# Fitting an antibody to a tail tube protein

The tail tube GTA-gp10-like protein presents a binder with a mixed chemical problem. Its site combines greasy helical surfaces, exposed backbone and charged side chains. An antibody has to cover the hydrophobic parts while finding new partners for the polar groups it takes away from water.

The target sequence: MAIEEKPFPLDVNEARGEVALWVDDVPLVLAAEMGRLSAVSTRLQCKSLNDLFLRLSDVEAAATVAGIELLTVKGKPLEAITKLKLKHFGDCRVAFLAVLAHHFDGEDPGNVEAADKAA

The starting antibody Fv: VH: QVQLQESGPGLVKPSETLSLTCTVSGGKFRYRVWSWIRQPPGKGLEWIGYIMGDIVSYYNPSLKSRVTISVDTAKNQFSLNLNSVTAADTAVYYCARIQLINSPSIGTFEVLDVWGQGTPVTVSS VL: DIVMTQSPLSLPVTPGEPASMSCRSSQSLEASFGINKLDWYLQKPGQSPQLLIYLASNRASGVSDRFSGSGSGTNFTLKISRVEAEDVGVYYCMQTLQVPTTFGPGTKVDIK

The predicted pose of the binder on its target:
Amino acid sequence: MAIEEKPFPLDVNEARGEVALWVDDVPLVLAAEMGRLSAVSTRLQCKSLNDLFLRLSDVEAAATVAGIELLTVKGKPLEAITKLKLKHFGDCRVAFLAVLAHHFDGEDPGNVEAADKAA
Amino acid sequence: QVQLQESGPGLVKPSETLSLTCTVSGGKFRYRVWSWIRQPPGKGLEWIGYIMGDIVSYYNPSLKSRVTISVDTAKNQFSLNLNSVTAADTAVYYCARIQLINSPSIGTFEVLDVWGQGTPVTVSS
Amino acid sequence: DIVMTQSPLSLPVTPGEPASMSCRSSQSLEASFGINKLDWYLQKPGQSPQLLIYLASNRASGVSDRFSGSGSGTNFTLKISRVEAEDVGVYYCMQTLQVPTTFGPGTKVDIK
Repeated sequence: MAIEEKPFPLDVNEARGEVALWVDDVPLVLAAEMGRLSAVSTRLQCKSLNDLFLRLSDVEAAATVAGIELLTVKGKPLEAITKLKLKHFGDCRVAFLAVLAHHFDGEDPGNVEAADKAA
Repeated sequence: QVQLQESGPGLVKPSETLSLTCTVSGGKFRYRVWSWIRQPPGKGLEWIGYIMGDIVSYYNPSLKSRVTISVDTAKNQFSLNLNSVTAADTAVYYCARIQLINSPSIGTFEVLDVWGQGTPVTVSS
Repeated sequence: DIVMTQSPLSLPVTPGEPASMSCRSSQSLEASFGINKLDWYLQKPGQSPQLLIYLASNRASGVSDRFSGSGSGTNFTLKISRVEAEDVGVYYCMQTLQVPTTFGPGTKVDIK
């Protein structure tokens, strides 16, 4: 049986490095330009850029909440946080990695192959 | 097209360090997510960990105290070091790339899209 | 850890006929929005594993529509509508809901 697909209801600009994320039933669009990364670093009191990246890539509650709140460019991040459970942390981690990959590479998020192309 | 090739010794003595290298060719190396997976004889595959760039690494908690994954960007290589090996570490070891996919209909997820052919390692006196 | 099991472990097939195999998880793989974090990989003899199905039912690029995945929660099925000789190999399911990511033991598909 094919997955009953519900299209992602927010516009995702992959050329700008935007990344789609579901937390429970809450859709979010994340992006990591330097200002947003700086805000997360300040919130978490990170000692370095490396420390920030490790915190976002780990399964950690404080960093995950900060990432959702401060990296969201579209959607309702506070609603997502109220629904956040341990089973959602994996998706958050992958989304944070994808956003960071775009920031490092300077290329389209297409270094991350789109699922439509995989279909 | 990206190709991965494992290399290293096939026999390691107990208590020593297992060191394997994966050489990446035919594609971009920097700022990709690289992983190691192993399969003991007659058992399922076990994920060991990954590294992105030379900074972000994450390890299977069952191995975290003994494992290090590192990169050598000059050689397009990433490596596995597993300390204090025992017979339980006998396995075929694979390197693989984690591809991050940002789907506008599904969200963002990960898959293991390119694998090496695997290298057998035996831990024996 | 989430334990993955597969059945059968060995699946002899006849070309032209359908084939089916199962994957079970020790806990639900359902994440946000009903999406199940289960992937299928095929390792053909002498080759590296290749992605076949992602997120339970989505075919990877270049994968024949003879392959279909289904299931949810703890029970998942991979079906081949008409087996071809090139389909021989070991089929693994893998969960990505929780770290550590874990695999099933594989179903070995061989021609009778």

All structures and binding effects described here are computed predictions, with no measurements behind them. Residues are numbered sequentially along each chain, without a standard antibody scheme. Each mutant is compared with the parent sequence, meaning the best design up to that point.

## CDR-H3 and the light-chain loops

We begin with heavy-chain N102D and light-chain S57T. In CDR-H3, N102 hydrogen-bonds to the backbone of target E18 and A20 and rests against V19, while light-chain S57 grazes target M1 and A2. The pair is expected to weaken binding sharply.

No reliable bound structure emerges, so the parent sequence stays. Aspartate is nearly the same shape as asparagine but lacks its hydrogen-bond donor, a plausible problem beside backbone carbonyls.

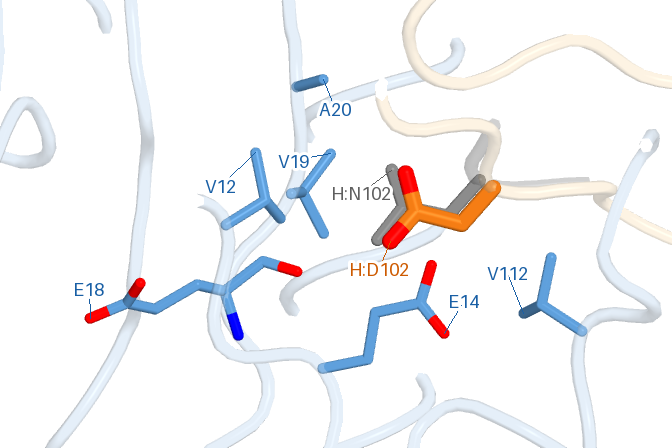
Heavy-chain N102D overlaid on the parent pose, with the old side chain gray, the new one orange and target residues, including E18, V19 and A20, blue. Only one of the repeated predictions is pictured each time, with dashes for its possible hydrogen bonds; only those that persist from model to model count as bonds in the text.

Next come heavy-chain Q99H and T108L. Q99 only brushes target N111 and V112, whereas T108 nestles against target V19, V94 and A95 and hydrogen-bonds to the A20 backbone through both its own backbone and its side chain. The predicted interaction suffers badly, and the mutant cannot be placed with confidence. Leucine is larger and has no hydroxyl, so it may both crowd the site and forfeit a bond.

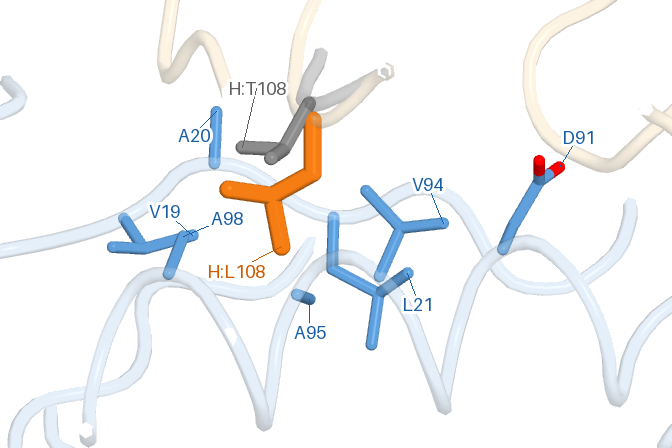
Heavy-chain T108L on the parent pose, beside target V19, A20, V94 and A95.

Heavy-chain P104W alters a CDR-H3 proline that skims target F8, E14 and D116, while light-chain K37Y replaces a CDR-L1 lysine salt-bridged to target D91. With both, the modelled binder holds the target far less firmly. Its position is uncertain, but tyrosine cannot supply the missing charge, and tryptophan may be too bulky.

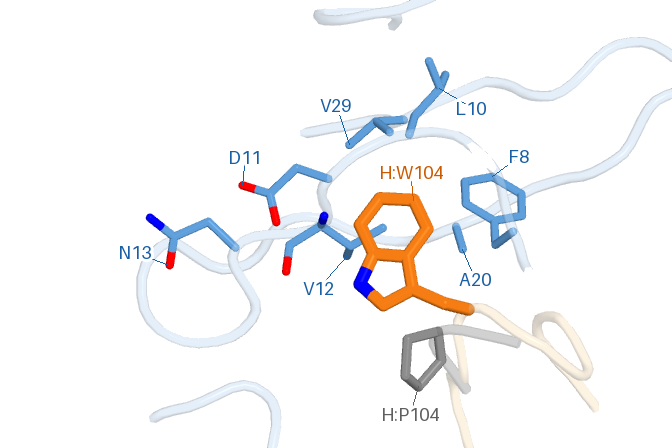
Heavy-chain P104W on the parent pose, near target F8, L10 and V12.

Light-chain R59W and L97Q lie at the margins: R59 has no steady target partner, and L97 just reaches target K87. For this pair, the model expects binding to fall steeply. There is no dependable pose, and the sparse original contacts do not explain the loss.

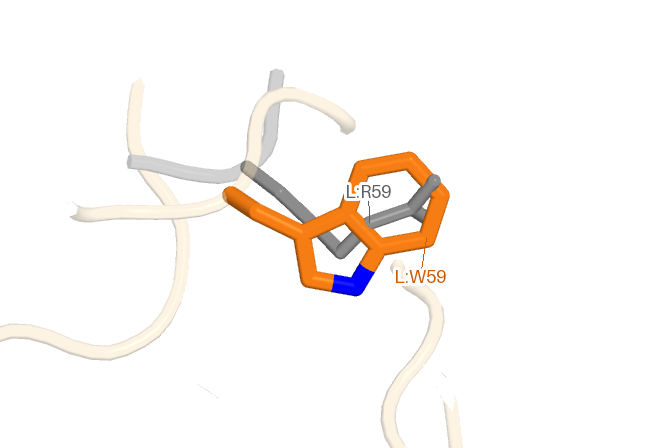
Light-chain R59W, with no target residue close enough to draw.

Heavy-chain N102S returns to the asparagine bonded to target E18 and A20, alongside light-chain S61R at a position without lasting contact. This mutant is predicted to bind much worse, and its placement is unresolved. Serine can donate a hydrogen bond but may be too short to bridge the same backbone groups.

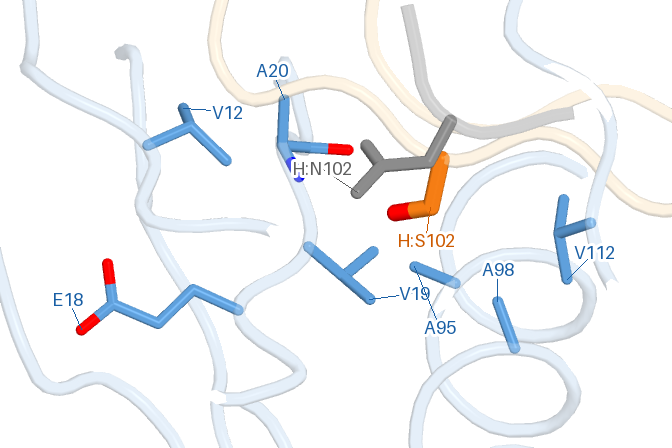
Heavy-chain N102S on the parent pose, facing target E18, V19 and A20.

## Around the target's strand and helices

Heavy-chain I55L reshapes a CDR-H2 side chain lying against target N50. Its partner, light-chain S32R, replaces a serine that tucks against target W22, V23 and D24 and hydrogen-bonds to the W22 and D24 backbone. These replacements are expected to weaken binding greatly. No clear pose results, though a long arginine seems unlikely to fit where a small hydroxyl meets the strand.

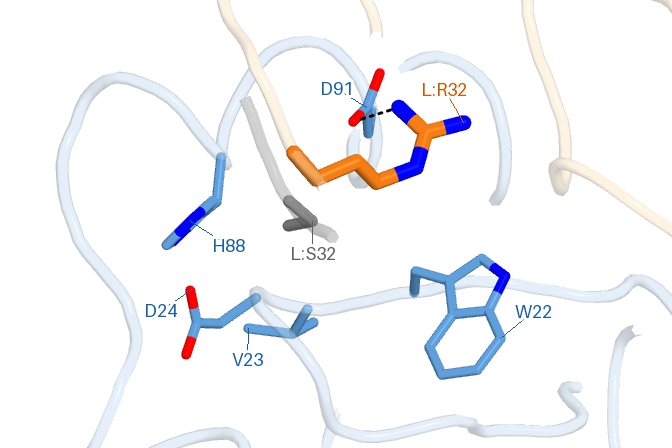
Light-chain S32R among target W22, V23, D24, H88 and D91.

Heavy-chain N102K and light-chain S32N together change the side chains that meet the target backbone at E18 and A20 and at W22 and D24. The computed interaction suffers severely, leaving no trustworthy geometry. Both new residues can donate hydrogen bonds, so reach and direction may matter more here than polarity alone.

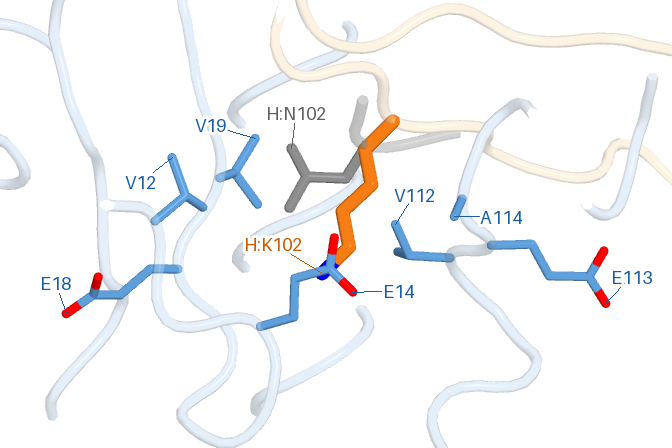
Heavy-chain N102K near target E14, E18 and V19.

Heavy-chain I55V shortens the residue against target N50, and heavy-chain F109P replaces a ring in light contact with target V94. With these, the binder is predicted to hold the target much less firmly. The new contacts are unknown, but proline could distort the CDR-H3 backbone right beside the hydrogen bonds of heavy-chain T108.

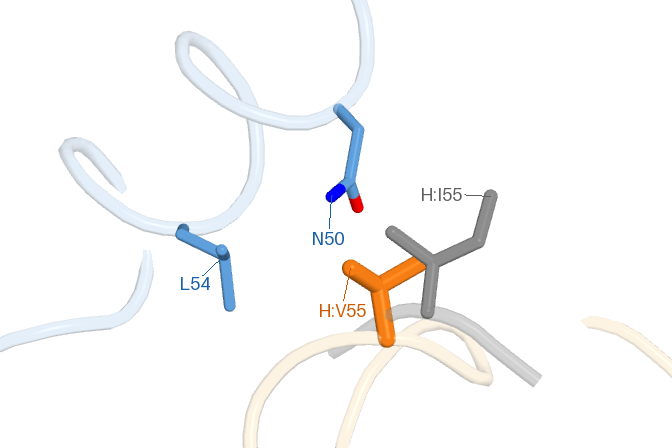
Heavy-chain I55V on the parent pose, beside target N50 and L54.

Heavy-chain N102I puts a hydrocarbon in place of the amide bonded to target E18 and A20. Light-chain Y54W enlarges a framework residue that leans on target A115 and bonds to its backbone. The model expects binding to drop sharply and settles on no convincing complex. Isoleucine's side chain cannot hydrogen-bond, and tryptophan may not reproduce the tyrosine's bond either.

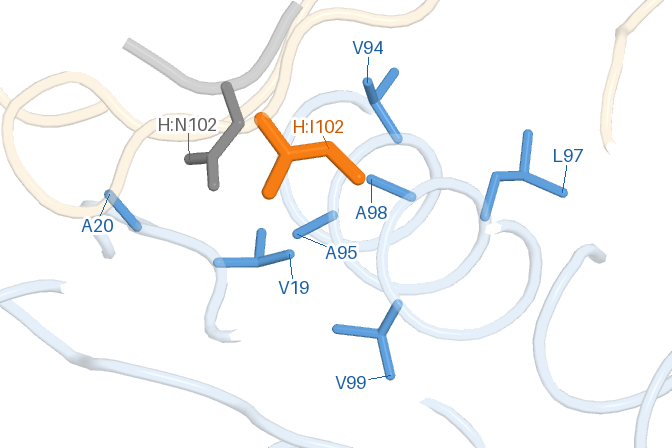
Heavy-chain N102I on the parent pose, near target V19, A20 and A98.

In heavy-chain S103R and T108Q, the serine lies at the fringe of target A20, while the threonine bonds to A20 and fits against V19, V94 and A95. This mutant probably binds far worse, according to the prediction, and lacks a well-defined pose. Like leucine, glutamine may be too long for a space that suits threonine's compact methyl and hydroxyl.

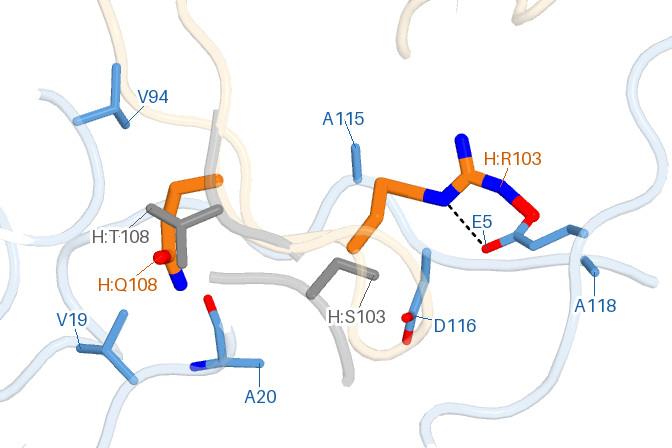
Heavy-chain T108Q and S103R with target E5, V19, A20 and V94.

Heavy-chain Y50V changes a hydrogen-bond partner of target R93, and heavy-chain N102Y again changes the partner of target E18 and A20. The combination is expected to weaken binding substantially. Without a reliable structure, the likely reading is that valine gives up one bond while the new tyrosine overshoots the others.

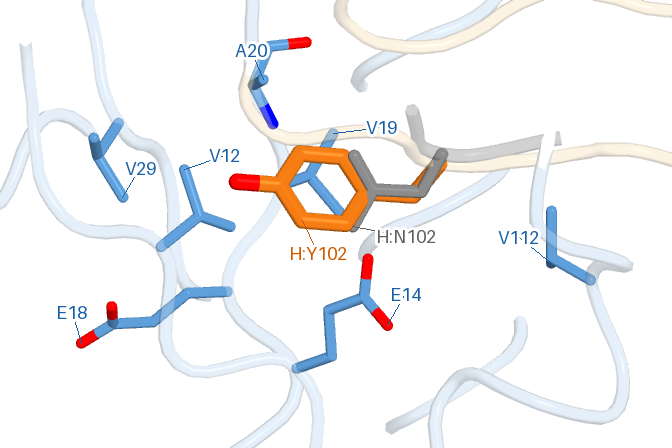
Heavy-chain N102Y on the parent pose, beside target E18, V19 and A20.

Heavy-chain R32K alters a salt-bridge partner of target D105, and light-chain S32Y replaces the serine bonded to target W22 and D24. The modelled interaction suffers heavily, with no secure placement. Lysine keeps the charge, so suspicion falls more on the bulky tyrosine, though the pair cannot settle that. The starting design is still the parent sequence.

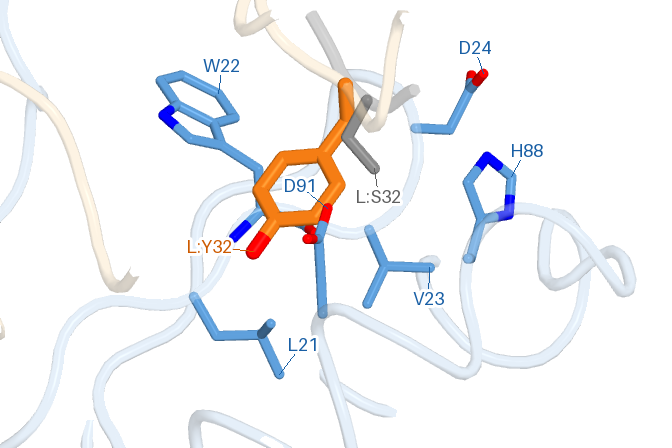
Light-chain S32Y on the parent pose, against target W22, V23 and D24.

## The target's N-terminal loop and helical face

Heavy-chain D54N neutralizes a CDR-H2 residue with no steady contact, and heavy-chain S105I replaces a CDR-H3 serine hydrogen-bonded to target E5. With these, the binder is predicted to hold the target far more firmly, and both enter the parent sequence.

Heavy-chain N54 still has no stable partner, while I105 trades the hydrogen bond for packing against target I3. Light-chain N58 also reaches I3, and heavy-chain M52 gains target A101. Covering a hydrophobic residue may be worth more than the polar bond, although removing a negative charge near an acidic target could also help.

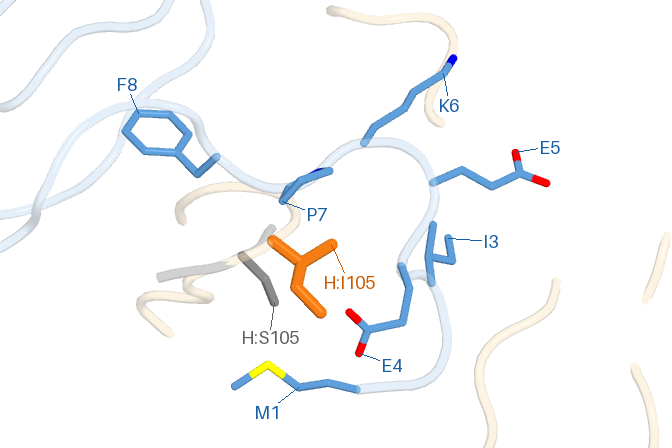
Heavy-chain S105I beside target I3, E5 and neighbouring N-terminal residues.

Heavy-chain I55M and S57I both lie in CDR-H2, where I55 now rests on target F53 and the serine grazes target L54 and D58. The model expects binding to fall steeply and offers no firm pose, so neither is kept. Methionine, like leucine and valine, may fit position 55 less well than isoleucine, but each comes with a second replacement that could be responsible.

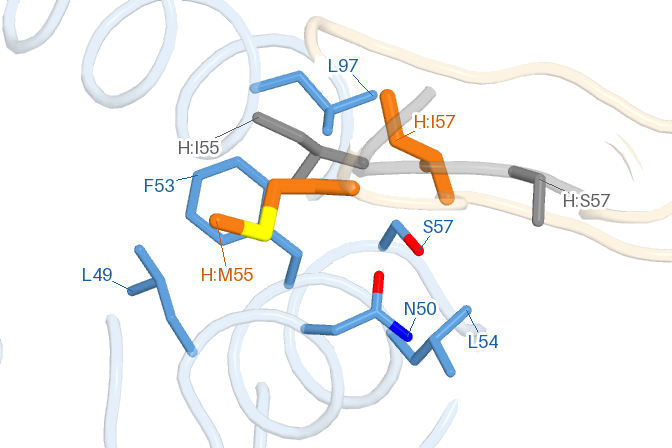
Heavy-chain I55M and S57I facing target N50, F53 and L54.

Heavy-chain P104K changes a proline that now shares a backbone hydrogen bond with target F8. Light-chain L97F enlarges a CDR-L3 residue just within reach of target K87 and G90. This mutant is predicted to bind better and becomes the parent sequence.

Heavy-chain K104 keeps the backbone bond and lies against target E14, while light-chain F97 packs against target K87. Light-chain I35 takes over from N58 at target I3. Lysine may suit its acidic neighbour, and the phenyl ring may better cover the hydrocarbon stem of K87.

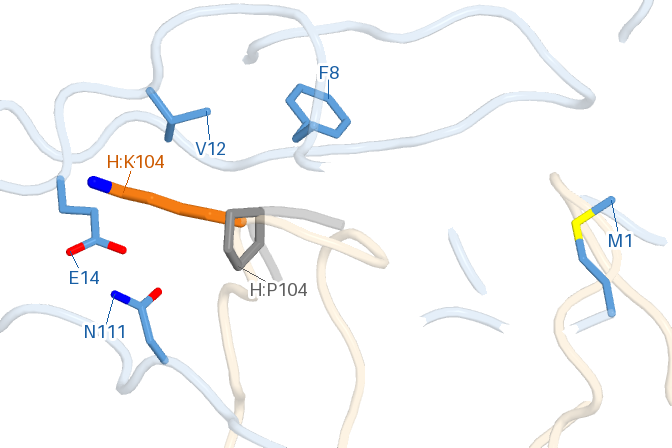
Heavy-chain P104K with target F8, V12 and E14.

Heavy-chain Y31N and light-chain F33M each remove an aromatic ring. Y31 sits against target F104 and D105, while F33 touches target K6 and W22 and shares a backbone hydrogen bond with D24. The pair is expected to improve binding, and both are carried forward.

Heavy-chain N31 keeps both neighbours and adds target A101, and heavy-chain M52 picks up target L97. Light-chain M33 lies against target W22 and D25, without the backbone bond. Lost along the way are the salt bridge from heavy-chain R32 to target D105 and the contacts of heavy-chain T108 with target A95 and light-chain I35 with target I3. Slimmer side chains may let the loops settle better, but the contacts alone do not explain the gain.

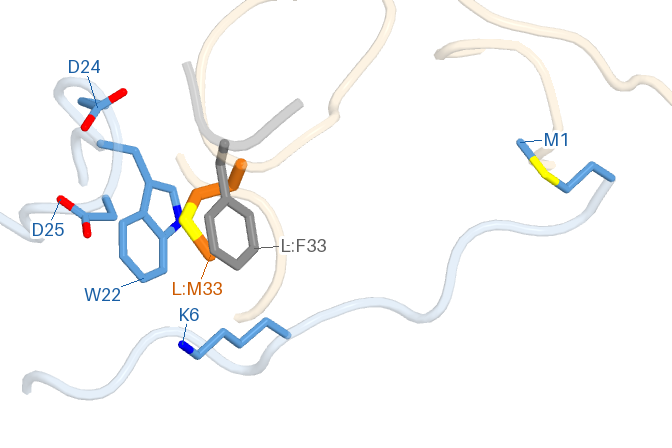
Light-chain F33M near target K6, W22, D24 and D25.

Heavy-chain G53L and V56I add bulk to CDR-H2, where the glycine skims target F104 and the valine rests on target F53. The predicted interaction suffers, and the parent sequence stays.

Heavy-chain L53 now packs against target F104, I56 adds target L97, and T108 regains target A95. However, heavy-chain M52 loses F104. The leucine may simply displace a useful contact, or the loop may need glycine's flexibility.

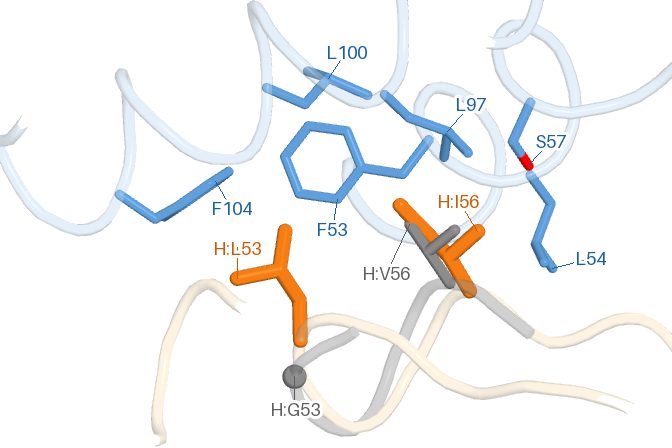
Heavy-chain V56I and G53L against target F53, L97 and F104.

## The interface as a whole

The best design carries heavy-chain Y31N, D54N, P104K and S105I with light-chain F33M and L97F. It has a confidently modelled interface and is predicted to bind far better than the start.

Its sequence: VH: QVQLQESGPGLVKPSETLSLTCTVSGGKFRNRVWSWIRQPPGKGLEWIGYIMGNIVSYYNPSLKSRVTISVDTAKNQFSLNLNSVTAADTAVYYCARIQLINSKIIGTFEVLDVWGQGTPVTVSS VL: DIVMTQSPLSLPVTPGEPASMSCRSSQSLEASMGINKLDWYLQKPGQSPQLLIYLASNRASGVSDRFSGSGSGTNFTLKISRVEAEDVGVYYCMQTFQVPTTFGPGTKVDIK

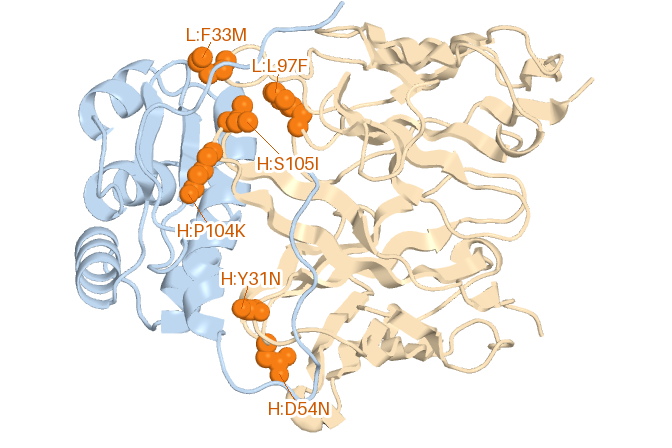
The final complex, with the target pale blue, the binder pale orange and side chains that differ from the start as orange spheres.

The predictions favor compact polar side chains along the target's exposed backbone: asparagine at heavy-chain 102, threonine at heavy-chain 108 and serine at light-chain 32. The best design also keeps complementary charges, with light-chain K37 at target D91 and heavy-chain E110 at target R93, supported by a hydrogen bond from heavy-chain Y50. Hydrophobic heavy-chain M52, I55, V56 and L100 cover the helical surface around target F53, L97 and F104.

The favored replacements lie around this core: hydrophobic residues at heavy-chain 105 and light-chain 33 and 97, lysine at heavy-chain 104, and asparagine at heavy-chain 31 and 54. Because they arrive in pairs, none earns individual credit. The predictions argue against resizing the backbone-binding side chains or removing their donors, giving up the charge opposite target D91, placing proline just after heavy-chain T108, and crowding CDR-H2.